Binder design against a bacterial CBS domain-containing protein

Target sequence: MPEPEQVTRVKDVMRKDVVTIDGTATIIDALHLMTENSIKSLVITPHSETDAYGIVTFTDIAKKIVASDERIEMLNVFDIMTKPCIAVRGNLNIRYAVKLLTDLNISRAIVVDGDILKGIVSLSDIIKMLTKGIK

Starting minibinder sequence: MSLEEKFKKLKKLLEELEKEFPDEFEDVIEDSSDYVYVLFQRGYSEEEIKKQVEEIVKDYGVPKDNPNIVEFKKRAYELYEEIKKE

The two are predicted to dock like this:
């Protein structure tokens, strides 16, 4: 069993530059925000303590446009987002973060402590960290 | 109760349960607890969740008959079933 000091945690690899949007925003607004911040995903904040976070990605928007003939001007973030978004805590051992993401067939989760959003962790970020010292 | 409300309640109750166990089991208990409430949210059965938790306990090298692990699993699964029924 590895020593606690040797364990890499989600908080050690997560991206902290999270941009949020309200679910009532238009998809056009979401796309502008993604472009302005050079990001491909946005987190939707909950409306109450009993509500969950959501997530919307550029890929989700593209799939919706391709899969349907709906006009993107008529769509809101609620129409496309994934909610509830999977949330993990920062102390989670990244071994199990990878396992959760792969078992659930998703590429990323948000990182929260209590109800406070701390970041986003993705399979690609974890893999990059794990392979950083391999030569 | 909506699924979102059930998930939030389960998450909170599991985090409270974790605090009742010795710090030396913190990693195995917290990681197992994360599996319970995340897989609950995705509709996994208790049997599937139990299998994953057993893998975590094994990976940490903690004997499956350790009294703290046995007690944590018993109470965590009871919480899962109680919340599921609400």
């Amino acid at each position: 069993m590895p020593e606690p000091e040797q364990v890499t945690r989600v908080k050690d690899v997560m991206r902290k530059d999270v941009v949020t949007i309200d679910g009532t925003a238009t998809i056009i607004d979401a796309l502008h925000l993604m472009t302005e911040n050079s990001i491909k995903s946005l987190v939707i904040t909950p409306h109450s303590e009993t509500d969950a976070y959501g997530i919307v990605t550029f890929t989700d928007i593209a799939k919706k446009i391709v899969a349907s003939d709906e006009r993107i001007e008529m769509l809101n973030v609620f129409d496309i987002m994934t909610k509830p978004c999977i949330a993990v805590r920062g102390n989670l051992n990244i071994r199990y973060a990878v396992k959760l993401l792969t078992d659930l067939n998703i590429s990323r989760a948000i990182v929260v402590d209590g109800d406070i959003l701390k970041g986003i962790v993705s399979l690609s970020d974890i893999i990059k960290m794990l392979t950083k010292g391999i030569k | 109760m909506s699924l979102e409300e059930k998930f939030k309640k389960l998450k909170k109750l599991l985090e409270e349960l974790e605090k009742e166990f010795p710090d030396e089991f913190e990693d195995v208990i917290e990681d197992s607890s994360d599996y319970v409430y995340v897989l609950f949210q995705r509709g996994y059965s208790e049997e599937e969740i139990k299998k994953q938790v057993e893998e975590i306990v094994k990976d940490y090298g903690v004997p499956k008959d350790n009294p703290n692990i046995v007690e944590f699993k018993k109470r965590a699964y009871e919480l899962y079933e109680e919340i599921k029924k609400e």

Every structure and outcome described here is computed, and none rests on a binding measurement.

The first step is p.Lys12Arg, in helix 1 of the binder. The starting design cannot be placed reliably on the target, so Lys12 has no contacts to describe. The swap is predicted to improve binding and becomes the baseline, the design against which further swaps are judged. Arg12 keeps the positive charge but makes no lasting contact with the target, so the contacts do not explain the gain.

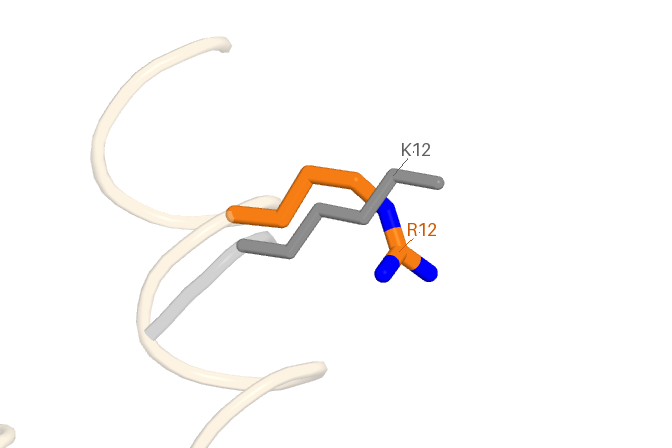
The p.Lys12Arg site has no target residue near enough to draw; close-ups show the old side chain in gray, the new one in orange and target residues in blue. Each close-up shows one of several predicted models, with close polar atoms joined by dashes; the text follows the consensus of the predictions, so the two can differ.

Step 2 makes the same exchange next door, p.Lys11Arg, where the binder's lysine hydrogen-bonds to the backbone of target Gly114. Predicted binding is essentially unchanged, and Lys11 stays. Arginine only grazes target Val112 and Gly114, and binder Glu30 no longer rests against target Arg89. The lysine's hydrogen bond therefore seems dispensable.

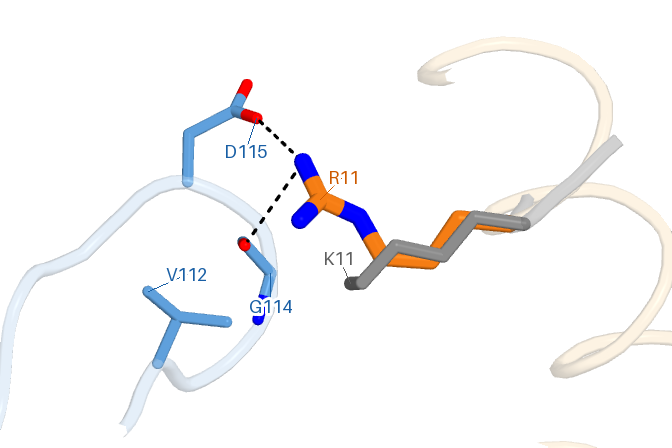
The p.Lys11Arg swap beside target Val112, Gly114 and Asp115.

In step 3, p.Tyr35Glu replaces a helix 2 tyrosine that lies against target Tyr96, Lys99 and Leu100 and hydrogen-bonds to the Leu100 backbone. This is predicted to impair binding severely, and it is dropped. The variant has no dependable position on the target. A likely reason is that glutamate brings a charge, costly to strip of water, onto a largely nonpolar patch of target helix.

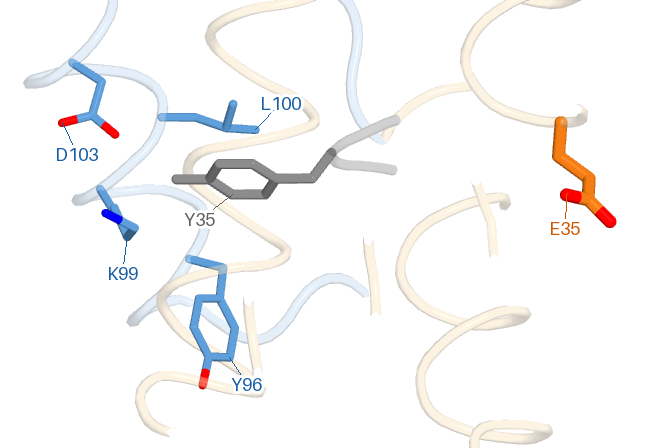
The p.Tyr35Glu variant laid onto the earlier design's pose, with target Tyr96, Lys99, Leu100 and Asp103.

Step 4 pairs p.Phe7Ile in helix 1 with p.Glu26Lys in helix 2. Neither original residue has a steady contact with the target. Predicted binding is much stronger, and both swaps join the baseline. Ile7 just reaches target Pro84, and Lys26 brushes target Asn91. More happens elsewhere in the binder: Glu4 settles against target Pro84, while Asp34 and Gln41 hydrogen-bond to the backbones of target Arg89 and Pro84, respectively. The pair may help the helices seat better, but neither swap can take the credit alone.

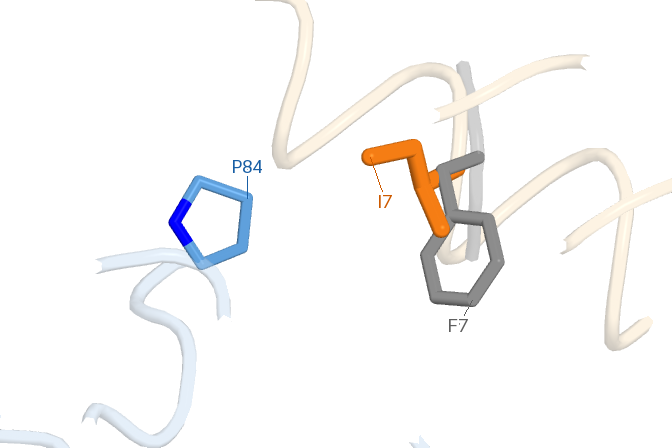
The p.Phe7Ile swap next to target Pro84.

Step 5 combines p.Glu5Lys and p.Ile7Glu in helix 1, where the old residues lightly touch target Thr50 and Pro84, respectively. Together they are expected to hurt binding badly, and neither is kept. The new side chains make the same faint contacts, but binder Glu4 leaves target Pro84, and binder Asp34 and Tyr35 lose their hydrogen bonds to the backbones of target Arg89 and Tyr96. A charge at position 7 may sit poorly beside the nonpolar proline, although the charge reversal at position 5 could also be responsible.

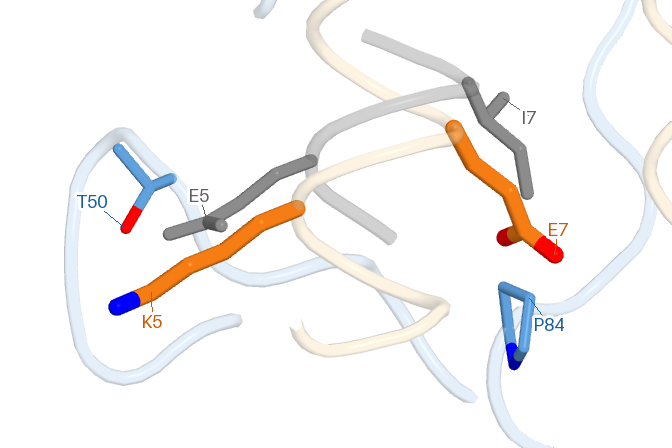
The p.Ile7Glu and p.Glu5Lys swaps with target Thr50 and Pro84.

Step 6 brings p.Glu18Lys and p.Leu39Met. Binder Glu18, in helix 1, forms a salt bridge with target Arg89, and Leu39, in helix 2, skims target Leu100 and Leu104. Predicted binding is greatly reduced, so the baseline stands. Lys18 has no stable partner, and Met39 only skims target Leu104. Binder Asp34 loses its bond to the target Arg89 backbone, while binder Glu30 gains a salt bridge to that arginine. Binder Tyr35 shifts from target Tyr96 toward Lys99 and Asp103. Reversing a charge that paired with Arg89 is a plausible cause, though the methionine may contribute.

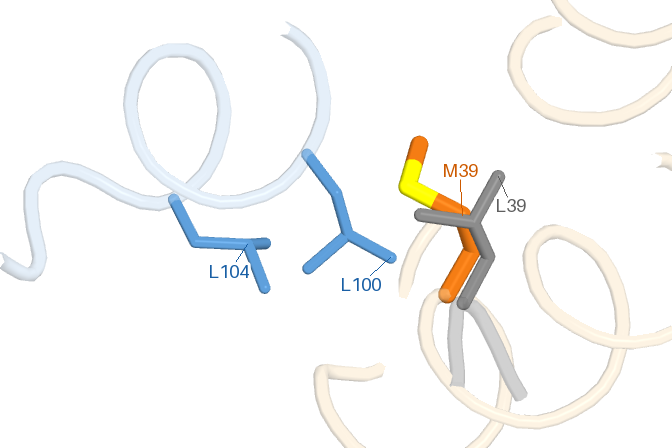
The p.Leu39Met swap facing target Leu100 and Leu104.

Step 7 tests p.Asp34Glu with p.Tyr60Phe. Binder Asp34, in helix 2, lies against target Arg89 and Leu92, and holds Arg89 by both a salt bridge and a backbone hydrogen bond. Binder Tyr60, in helix 3, hydrogen-bonds to target Asn93 and leans on target Tyr96. The pair is predicted to be very harmful and is discarded. The model no longer settles on a binding arrangement. Glutamate's extra carbon may push the acid out of register with Arg89, and phenylalanine lacks the hydroxyl that reached Asn93, but the two effects cannot be separated here.

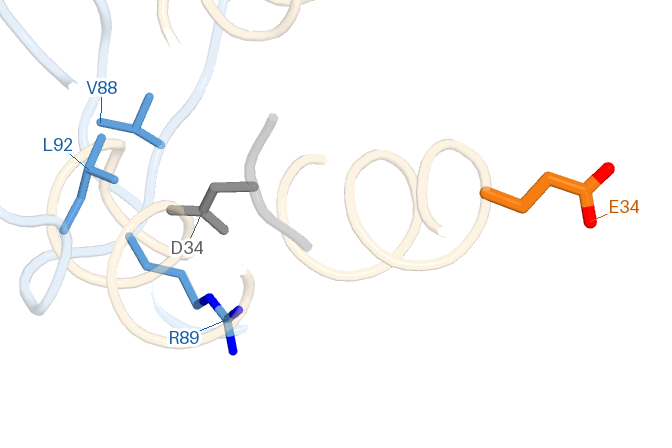
The p.Asp34Glu swap, with the variant laid onto the earlier design's pose, near target Val88, Arg89 and Leu92.

In step 8, p.Asp27Asn removes the charge from a helix 2 residue that forms a salt bridge with target Arg9. The swap is predicted to be harmless but offers no gain, so Asp27 remains. Asn27 hydrogen-bonds to target Asn91 instead, as does binder Glu30, while binder Tyr60 loses its bond to target Asn93. The new polar contacts may make up for the old, which suggests that neither the salt bridge nor the Tyr60 bond is essential.

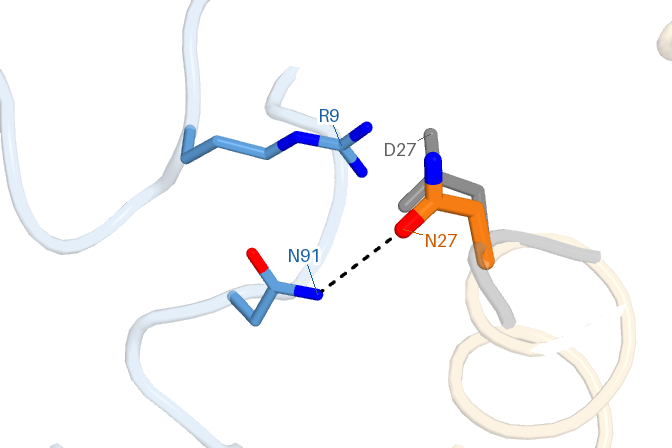
The p.Asp27Asn swap with target Arg9 and Asn91.

Step 9 alters helix 3 with p.Ile56Val and p.Tyr60His. Both old residues press against target Tyr96, and binder Tyr60 also hydrogen-bonds to target Asn93. Predicted binding is weaker, and the pair is set aside. Val56 and His60 still touch target Tyr96, but the Asn93 bond is gone, as are the hydrogen bonds from binder Tyr35 and Asp59 to Tyr96. Binder Glu30 trades its backbone hydrogen bond with target Arg89 for a salt bridge. The smaller side chains may cradle Tyr96 less snugly, with the share of each unknown.

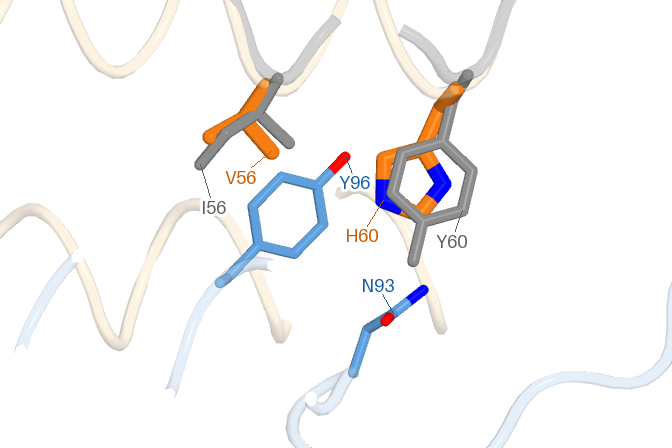
The p.Tyr60His and p.Ile56Val swaps with target Asn93 and Tyr96.

Step 10 is p.Leu79Ile, at a helix 4 position with no persistent target contact. Predicted binding is about the same, and the baseline keeps leucine. Isoleucine also stays clear of the target, so a neutral result is unsurprising for such similar nonpolar residues.

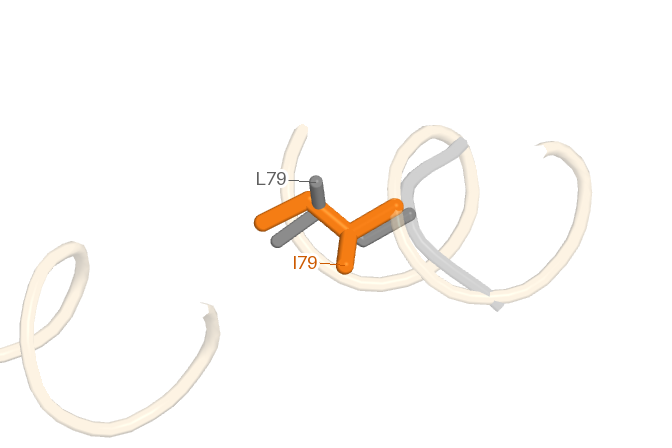
The p.Leu79Ile site, with no target residue close enough to show.

Step 11 reverses a helix 2 charge with p.Glu30Arg. The binder's glutamate rests against target Arg89 and hydrogen-bonds to it through its own backbone. The swap leaves predicted binding unchanged and is not adopted. Arg30 keeps both interactions, adds contact with target Asn91 and hydrogen-bonds to its backbone, but comes close to the like charge of target Arg9. Binder Glu15 also moves against target Arg89. The position probably tolerates either charge because its main contacts do not need an acid.

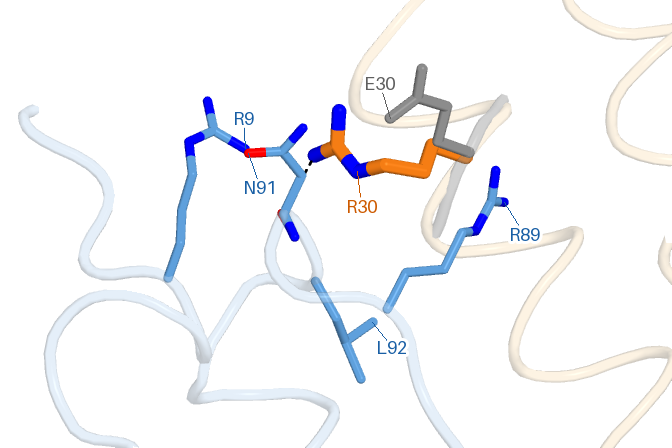
The p.Glu30Arg swap among target Arg9, Arg89, Asn91 and Leu92.

Step 12 joins p.Glu15Asp to p.Tyr35Ile. Binder Glu15, in helix 1, is only just in touch with target Arg89. Binder Tyr35 covers target Tyr96, Lys99 and Leu100, and in this baseline hydrogen-bonds to the Tyr96 backbone. Predicted binding hardly moves, so neither swap is carried forward. Asp15 forms a salt bridge with target Arg89, as does binder Glu30, and Ile35 contacts only target Leu100. Binder Tyr44 gains a hydrogen bond to the target Asp103 backbone, while binder Arg42 and Gln52 lose theirs to target Leu104 and Lys99. The aromatic ring appears replaceable by another nonpolar group, although the swaps could be offsetting each other.

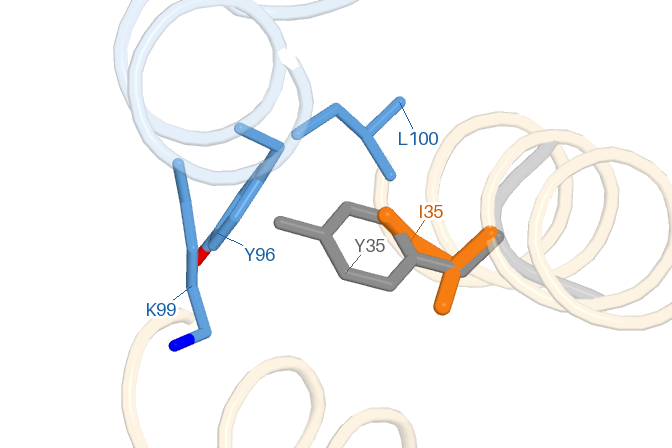
The p.Tyr35Ile swap with target Tyr96, Lys99 and Leu100.

Step 13 makes p.Lys8Tyr and p.Glu15Arg in helix 1. Binder Lys8 hydrogen-bonds to the backbones of target Glu49 and Asp51, and Glu15 grazes target Arg89. The combination is predicted to be harmless, without any advantage, and the baseline holds. Tyr8 gives up those bonds and merely brushes target Asp115. Arg15 sits near the like charge of target Arg89 but hydrogen-bonds to the target Gly114 backbone, and binder Glu30 switches to a salt bridge with Arg89. These loop contacts seem fairly interchangeable.

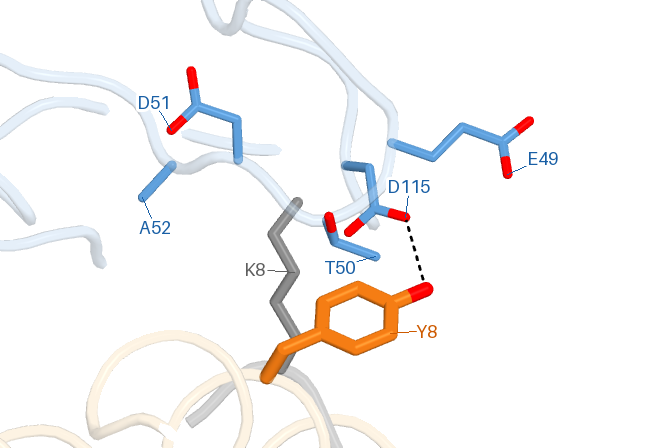
The p.Lys8Tyr swap near target Glu49, Thr50, Asp51, Ala52 and Asp115.

In step 14, p.Glu18Val replaces the helix 1 glutamate that pairs with target Arg89. The swap is predicted to impair binding and is not kept. Val18 makes no steady contact, and a new salt bridge from binder Glu30 to target Arg89 evidently does not compensate. Together with step 6, this suggests that position 18 benefits from an acid able to reach the arginine.

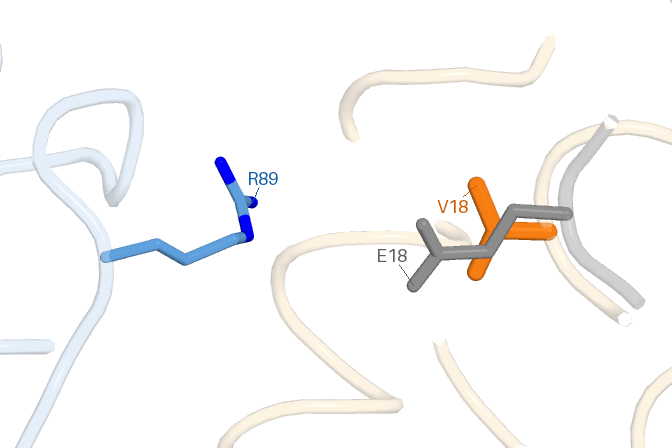
The p.Glu18Val swap opposite target Arg89.

Step 15, p.Asp27Glu, lengthens the binder side chain that forms a salt bridge with target Arg9. Predicted binding is far weaker, and Asp27 is retained. Glu27 keeps the salt bridge and also lies against the arginine, so the contacts do not account for the loss. Since asparagine is tolerated here, length may matter more than charge.

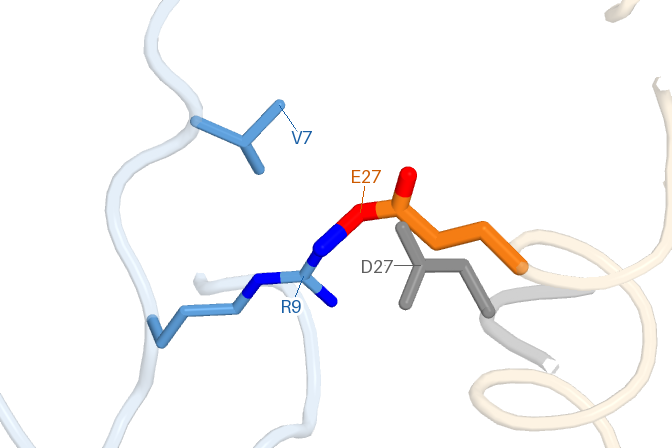
The p.Asp27Glu swap beside target Val7 and Arg9.

Step 16 restores starting residues with p.Arg12Lys and p.Lys26Glu. Binder Arg12 has no regular target contact, and Lys26 lightly touches target Asn91. The reversal is expected to hurt binding, so Arg12 and Lys26 stay. Neither restored residue holds a contact with the target. The result agrees with steps 1 and 4, but it does not show which position matters more, and any effect is probably indirect.

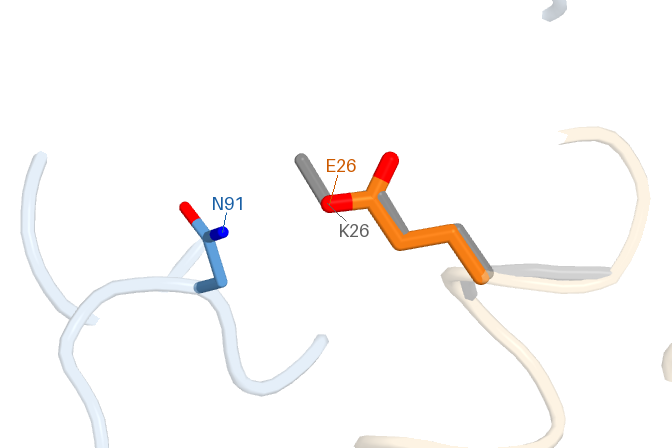
The p.Lys26Glu swap near target Asn91.

Step 17 is p.Tyr35Val, removing the binder ring that spans target Tyr96, Lys99 and Leu100 and hydrogen-bonds to the Tyr96 backbone. Predicted binding is improved, and this becomes the baseline. Val35 rests on target Leu100 alone. Binder Tyr44 gains a hydrogen bond to the target Asp103 backbone, and binder Gln52 now hydrogen-bonds to Asp103 and lies against target Lys99 instead of bonding to it. Binder Tyr60 loses contact with target Tyr96. A compact nonpolar residue may let neighboring side chains close in while still suiting the patch where glutamate fares badly. The similar isoleucine brings no predicted gain, but it is tested only alongside another swap.

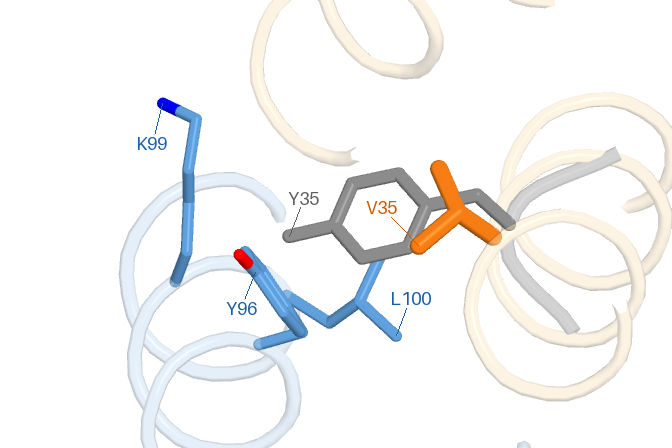
The p.Tyr35Val swap with target Tyr96, Lys99 and Leu100.

The best design overall carries p.Phe7Ile, p.Lys12Arg, p.Glu26Lys and p.Tyr35Val. Its predicted binding is far stronger than that of the start, and its interface is modelled with confidence.

Final minibinder sequence: MSLEEKIKKLKRLLEELEKEFPDEFKDVIEDSSDVVYVLFQRGYSEEEIKKQVEEIVKDYGVPKDNPNIVEFKKRAYELYEEIKKE

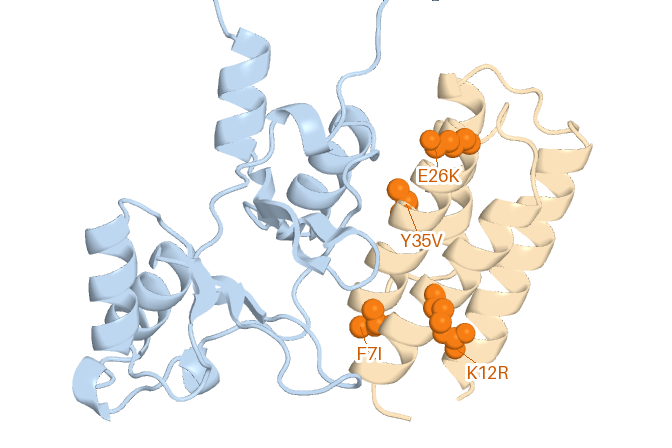
The whole final complex, with the target in pale blue, the binder in pale orange and the side chains that differ from the start as orange spheres.

The predictions favor a binder that covers the nonpolar surface of target Ile86, Leu100 and Leu104 and offers acids to target Arg89. Binder Val35, Val38 and Leu39 meet Leu100, while Val38, Gln41 and Arg42 meet Ile86, and Arg42 and Tyr44 meet Leu104. Position 35 does best with a small nonpolar side chain. Binder Glu15, Glu18 and Asp34 form salt bridges with Arg89. The clearest case for an acid is at position 18, and Asp34 is worth preserving, though it is never changed alone.

Around target Tyr96, the predictions favor keeping binder Ile56 and Tyr60, again on evidence from paired swaps. Binder Asp31 and Asp59 also contact that ring, and Gln41 hydrogen-bonds to the backbone of target Pro84 and Cys85, but these positions are untested. Position 27 suits a short polar residue, aspartate or asparagine. Binder Ile7, Arg12 and Lys26 belong to the favored design despite little direct contact, while positions 8, 11, 15, 30 and 79 tolerate the swaps tried.

The predictions argue against glutamate at binder positions 27 and 35, against losing the acid at 18, and against combining Lys5 with Glu7. They also advise caution with conservative-looking swaps at the interface, since a side chain longer by a single carbon can keep its salt bridge and still sharply reduce predicted binding.